User: The target is an ArsR family transcriptional regulator from Chitinophagaceae.

Target sequence: MLNKPSVPTEGNNAPLLQGEELQLRKAHYLLKALDHRLRIDMILFIHDKGSCTVTDIFISFRLVQAVASQHLAILRRANLVHTERQGKNIYYSLNYPRLNQMLHLIGGLS

Starting binder: PSPLEYLMAFLDFSRKNPVIGIRLVANRLARGGDDDDDDAAAADDDDDDVAAARRITPAEMPGHLAMLRRYPRRRLGLDQ

The two are predicted to dock like this:
């Protein structure tokens, strides 16, 4: 079907944006989220700790809390970190499946 | 090469080749089954790069992968 994409048998998946277009937009956001030295260092810090709070991060990086929270929100919206609420604290941990997809882009080329 | 070295090299490549970087990541995400992640918000502040990445065909992908493989090894951290 050349004049139209083969759309009909995709069933009830109405939003085309959840397909290829959505993946392109998610990929763009993911690259932007990673394209910041401080956020890379935050990822490495969370990796080293296993999990940590925004307090652990803003103290270690000598940041204002709001700045640390903003960067963590960017990572979370890129699906690079997960959050878990325990009491009044929110713990951040890495989304290793997502990170491994990025890490294996180059490794899969050989 | 360590996983960090790969990540930094890929990010440097993608910084210099944003359209190709977007397409490579999107293809990887589709293979990984990430099609129902509802927490990832799509950004629309560089839609020109997204639109260009949409036009990269599957036939062009081997050439783009070859560009990534030939990216300077010192930046990939593979030879140092």
């Amino acid at each position: 079907m050349l004049n139209k994409p083969s759309v009909p048998t995709e069933g009830n998946n109405a939003p085309l944006l959840q397909g290829e277009e959505l993946q392109l937009r998610k990929a763009h956001y993911l690259l932007k989220a990673l394209d910041h030295r401080l956020r890379i260092d935050m990822i490495l810090f969370i990796h080293d700790k296993g999990s940590c709070t925004v307090t652990d991060i803003f103290i270690s990086f000598r940041l204002v809390q709001a700045v640390a929270s903003q960067h963590l929100a960017i990572l979370r919206r890129a699906n690079l970190v997960h959050t878990e609420r325990q009491g009044k604290n929110i713990y951040y941990s890495l989304n290793y499946p997502r990170l491994n997809q990025m890490l294996h882009l180059i490794g899969g080329l050989s | 090469p360590s996983p960090l070295e790969y990540l930094m090299a890929f990010l440097d490549f993608s910084r210099k080749n944003p359209v190709i970087g977007i397409r490579l990541v999107a293809n990887r995400l589709a293979r990984g089954g990430d099609d129902d992640d509802d927490d990832a918000a799509a950004a629309d502040d560089d839609d020109d790069d997204v639109a260009a990445a949409r036009r990269i065909t599957p036939a062009e992908m081997p050439g783009h992968l070859a560009m990534l493989r030939r990216y300077p090894r010192r930046r990939l951290g593979l030879d140092q």

All structures and binding effects here are predictions, and none of the binders has been made or tested.

The first mutant changes the binder's F to H at position 10 and A to G at position 42. What happens?

Model: F10 rests against target M102, L105 and I106, while A42 grazes target R25. The pair is expected to hurt greatly, and no reliable binding arrangement emerges. Polar histidine may suit that hydrophobic patch poorly, and glycine may loosen helix 3, but their effects can't be separated.

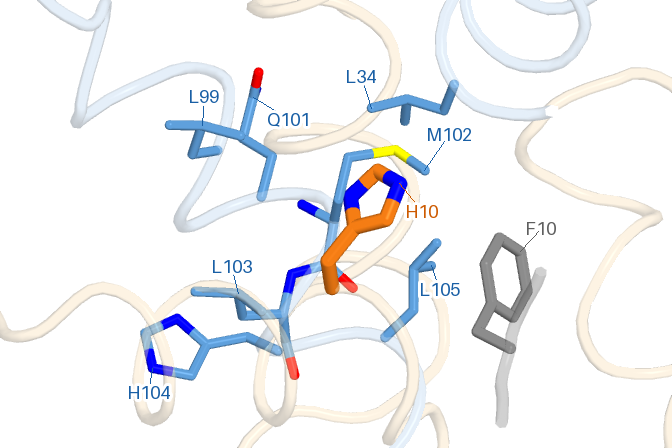
F to H at position 10, overlaid on the parent pose, with the old side chain gray, the new one orange and target residues including M102 and L105 blue. Here and below, any dashes link polar atoms that lie close in one sampled model; the description keeps to bonds found in a majority of the models.

User: What about R to Q at position 15?

Model: R15 forms a salt bridge with target D35. This mutant is predicted to bind far worse, with no dependable pose. Neutral glutamine cannot replace the charge pairing, which probably helps anchor helix 1.

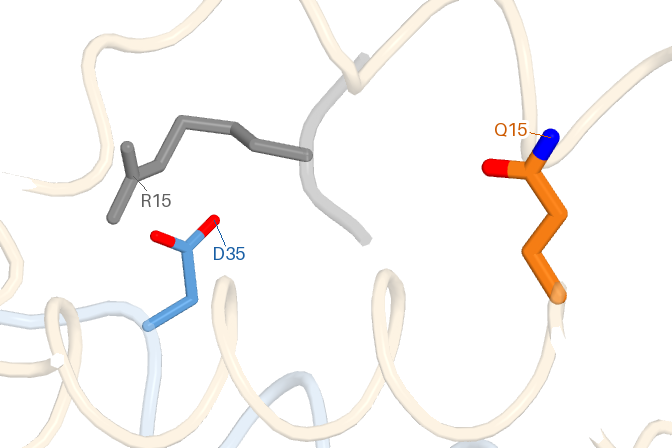
R to Q at position 15, overlaid on the parent pose beside target D35.

User: And Y to I at position 6, with A to H at position 40?

Model: Y6 lies against target I106, and A40 brushes target K26. Predicted binding is much worse, and the binder's placement becomes uncertain. Branched isoleucine might fit poorly, or histidine might crowd its neighbours.

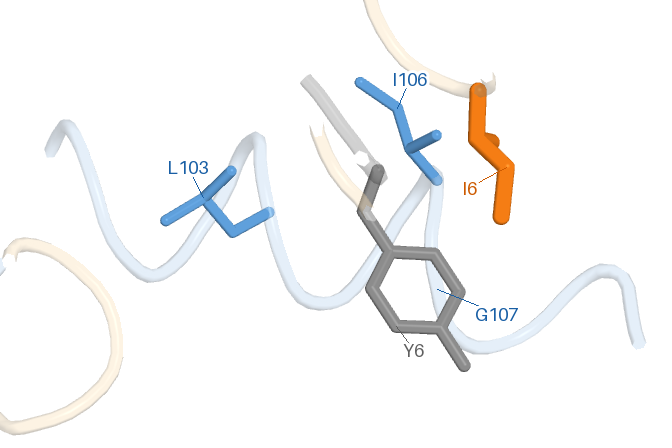
Y to I at position 6, near target L103 and I106.

User: How does L to R at position 65 fare?

Model: L65 only skims target L109. The substitution is expected to hurt badly. R65 finds no lasting partner, binder R69 loses its packing against target L109, and binder H64 meets target I106. The added charge may shift helix 5.

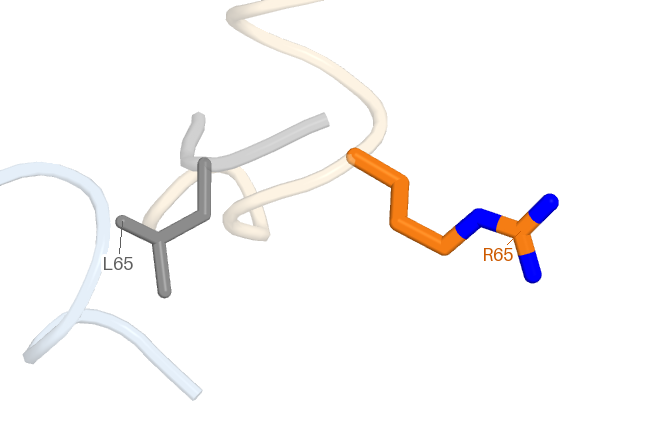
L to R at position 65, with the parent overlaid on the mutant's pose.

User: What does V to Y at position 25 do?

Model: V25 nestles among target A27, L31 and M102. Far worse binding is predicted, without a trustworthy pose. Tyrosine is probably too large and polar for this snug hydrophobic site.

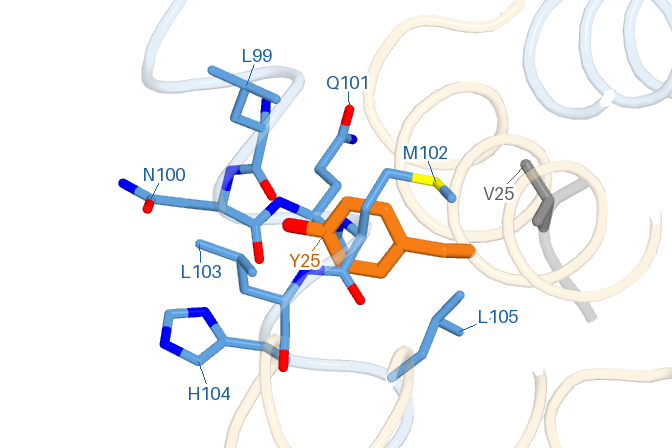
V to Y at position 25, overlaid on the parent pose near target M102 and L105.

User: And A to V at position 26?

Model: A26 sits against target Q23 and L24. Valine is expected to hurt severely. No convincing complex forms, suggesting that the helices approach too closely here for a branched side chain.

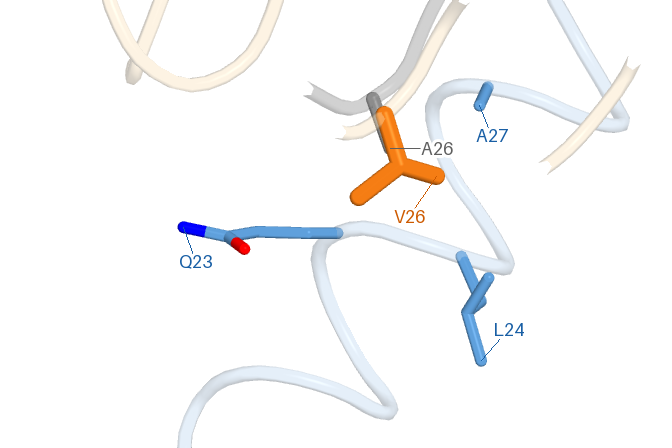
A to V at position 26, with target Q23, L24 and A27.

User: What about D to S at position 46?

Model: D46 is a loop residue with no stable target contact. Predicted binding is about the same, so the parent sequence stays. Serine finds no partner either, which likely explains the tolerance.

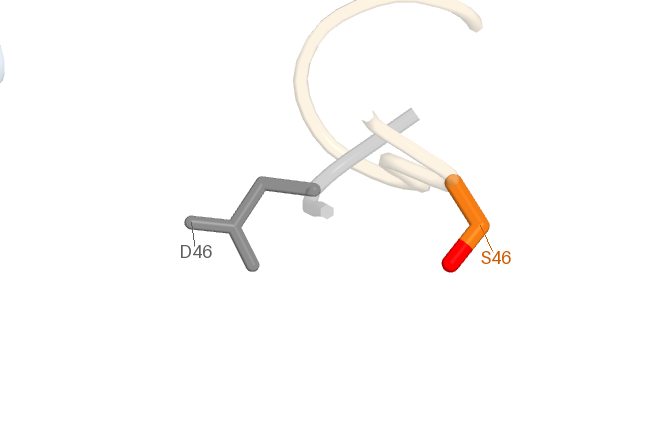
D to S at position 46, with the parent overlaid on the mutant's pose.

User: Suppose Y to R at position 6 comes with R to A at position 28?

Model: Y6 touches target I106, and R28 touches target Q101 and L105. The pair is expected to make little difference and isn't kept. R6 still reaches target I106, and A28 retains target L105. Binder A41 gains target Y29 and R77, while binder A43 forms a backbone hydrogen bond with target R25. Arginine's long carbon stem may stand in for the ring, though gains could be masking losses.

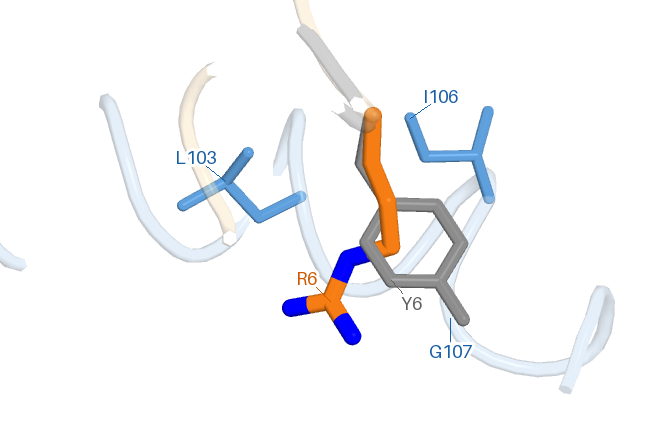
Y to R at position 6, near target L103 and I106.

User: How about L to Y at position 29?

Model: L29 contacts target A27 and R98. The mutant is predicted to bind much worse and cannot be placed reliably. The rigid ring probably doesn't fit leucine's space.

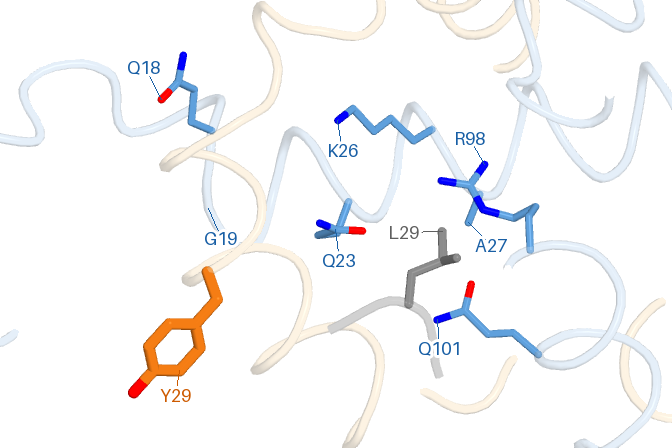
L to Y at position 29, overlaid on the parent pose near target K26, A27 and R98.

User: And V to T at position 25?

Model: Valine's partners are target A27, L31 and M102. Threonine is expected to hurt greatly, leaving the pose unresolved. It nearly matches valine in shape, so the likely cost is burying a hydroxyl among nonpolar groups.

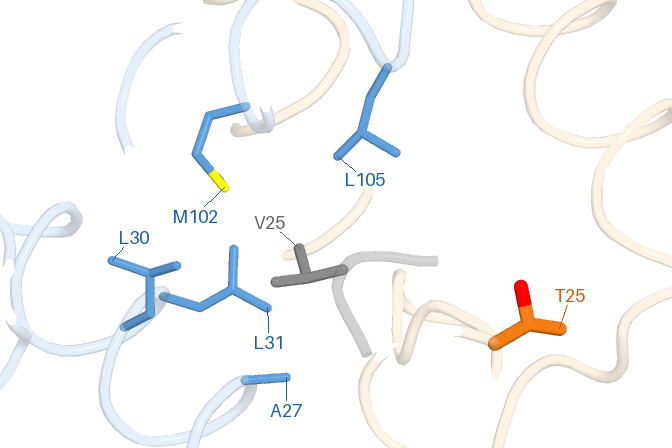
V to T at position 25, overlaid on the parent pose among target A27, L31 and M102.

User: What follows from R to Y at position 15 plus D to Y at position 45?

Model: R15 makes a salt bridge with target D35, and D45 makes one with target K32. Predicted binding is far worse, with no credible arrangement. Both charges disappear, and the earlier glutamine mutant suggests that losing R15 could be enough.

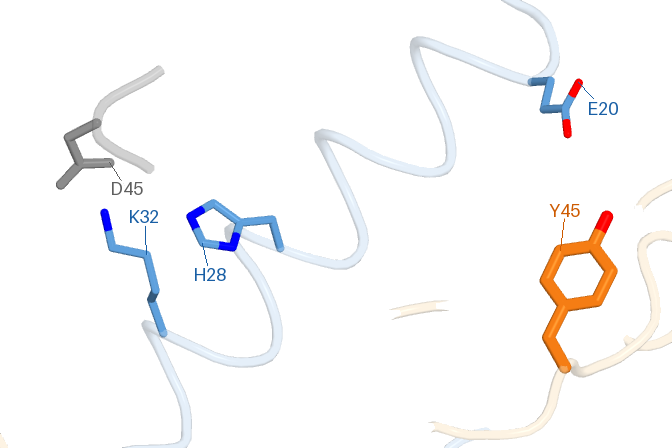
D to Y at position 45, overlaid on the parent pose near target H28 and K32.

User: What about L to R at position 68?

Model: L68 leans on target L109. This substitution is expected to hurt heavily. The binder has no clear placement, plausibly because a charge disrupts the hydrophobic contact holding helix 5.

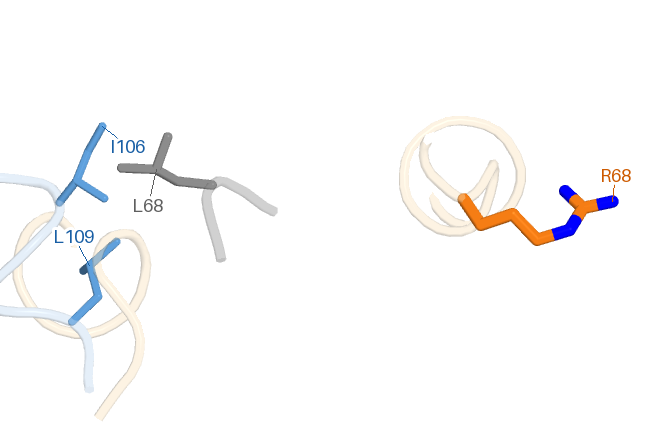
L to R at position 68, overlaid on the parent pose beside target I106 and L109.

User: And R to Q at position 28, together with D to L at position 49?

Model: R28 lies along target Q101 and L105, while D49 has no regular partner. This mutant is predicted to bind better and becomes the parent sequence. Q28 keeps both contacts and hydrogen bonds to the backbone of target Q101. L49 takes over from binder V50 against target H28, and binder D37 and D38 gain bonds to target N79 and K26, respectively. Either substitution could be responsible.

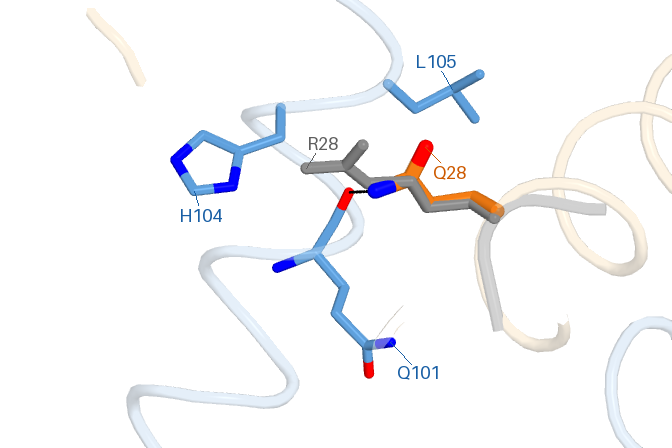
R to Q at position 28, with target Q101, H104 and L105.

User: How does F to W at position 10 compare with that parent?

Model: F10 now touches target L31, M102, L105 and I106. Worse binding is predicted. Tryptophan keeps those partners, and binder A41 gains target L22, but the new backbone hydrogen bonds at binder D37 and D38 vanish, as does binder A42's contact with target Y29. The larger ring may nudge the binder out of position.

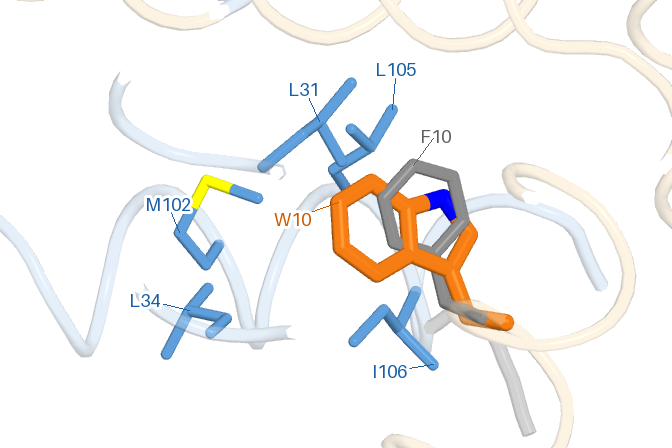
F to W at position 10, among target L31, M102, L105 and I106.

User: What about S to L at position 14?

Model: S14 adjoins target L31. Leucine is expected to hurt. It keeps that contact and binder M8 gains target R37, but binder P3 and Y6 lose target L103 and I106, respectively. The extra bulk may tilt helix 1.

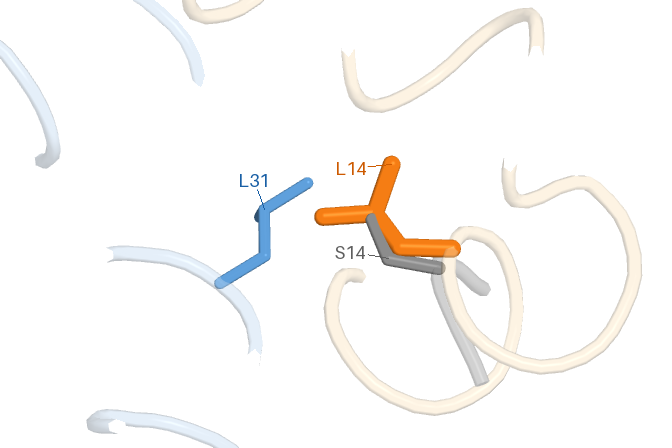
S to L at position 14, beside target L31.

User: And D to W at position 47?

Model: D47 has a salt bridge with target R25. Predicted binding is essentially unchanged, and the parent sequence stands. Tryptophan lies against the same arginine, perhaps trading charge pairing for packing, while other contacts come and go.

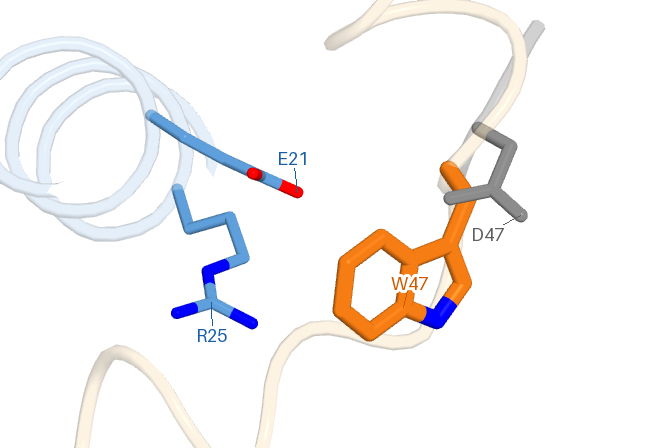
D to W at position 47, with target E21 and R25.

User: What happens with I to M at position 22 and L to Q at position 29?

Model: I22 meets target L24 and H28, and L29 now meets target A27 and L30. Together the substitutions are expected to hurt sharply, with no settled pose. Glutamine may be too polar, or methionine too flexible, but neither is examined alone.

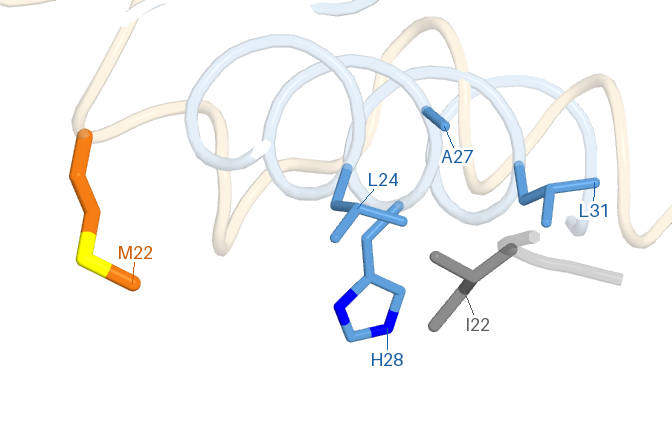
I to M at position 22, overlaid on the parent pose near target L24 and H28.

User: How about P to I at position 72?

Model: P72, in helix 5, makes no consistent target contact. Isoleucine is expected to help, and it joins the parent sequence. It reaches target L109, probably extending the hydrophobic patch, and removing proline may steady the helix. Elsewhere, binder D34 pairs with target R98, and binder D36 replaces D38 in hydrogen bonding to target K26.

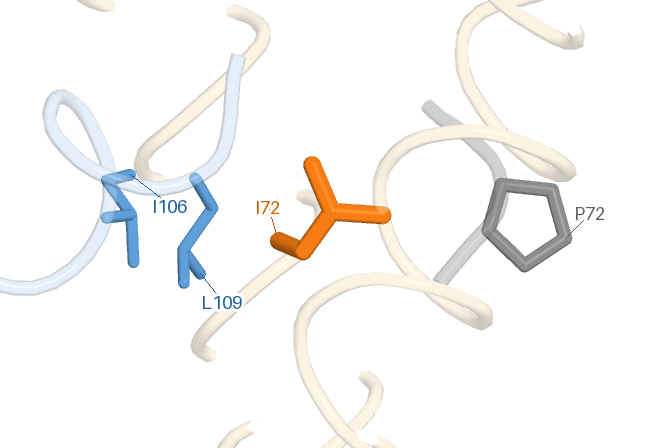
P to I at position 72, near target I106 and L109, with the parent overlaid on the mutant's pose.

User: And D to G at position 36?

Model: D36, in a loop, has salt bridges with target K26 and R98, a backbone hydrogen bond to that lysine, and contact with target N79. The mutant is predicted to bind better and is kept. G36 merely grazes target K26, so the contacts don't explain the gain. Glycine might relieve strain in the loop.

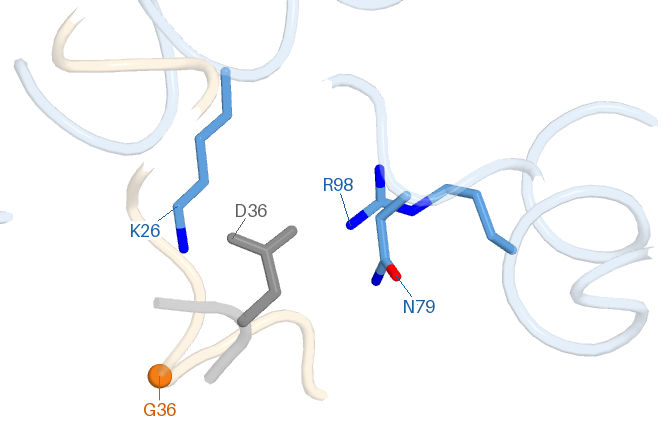
D to G at position 36, with target K26, N79 and R98.

User: Which design is best overall, and what does this target want?

Model: The best combines R to Q at position 28, D to G at position 36, D to L at position 49 and P to I at position 72. It is predicted to bind far better than the start, with a confidently modelled interface.

Final binder: PSPLEYLMAFLDFSRKNPVIGIRLVANQLARGGDDGDDDAAAADDDDDLVAAARRITPAEMPGHLAMLRRYIRRRLGLDQ

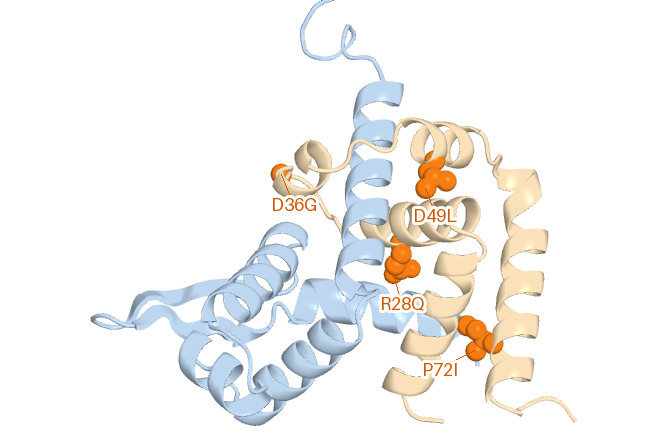
The final complex, with the target pale blue, the binder pale orange and the substituted side chains as orange spheres.

The predictions favor a closely fitted hydrophobic core. Binder F10 covers target M102, L105 and I106, while binder I22, V25, A26 and L29 line the target helix from L24 to L31. Binder L68 and I72 add nonpolar packing on target L109, with leucine preferred nearby at binder position 65.

Around that core, they favor binder R15 opposite target D35 and glycine at loop position 36. Binder Q28 offers a hydrogen bond to the backbone of target Q101, though its benefit can't be separated from that of binder L49, which lacks a steady contact in the final complex. Binder positions 46 and 47 appear more forgiving.

The changes to avoid in the binder are extra bulk at positions 10, 14, 25, 26 and 29, a polar group at 25, arginine at 65 or 68, and loss of the positive charge at 15.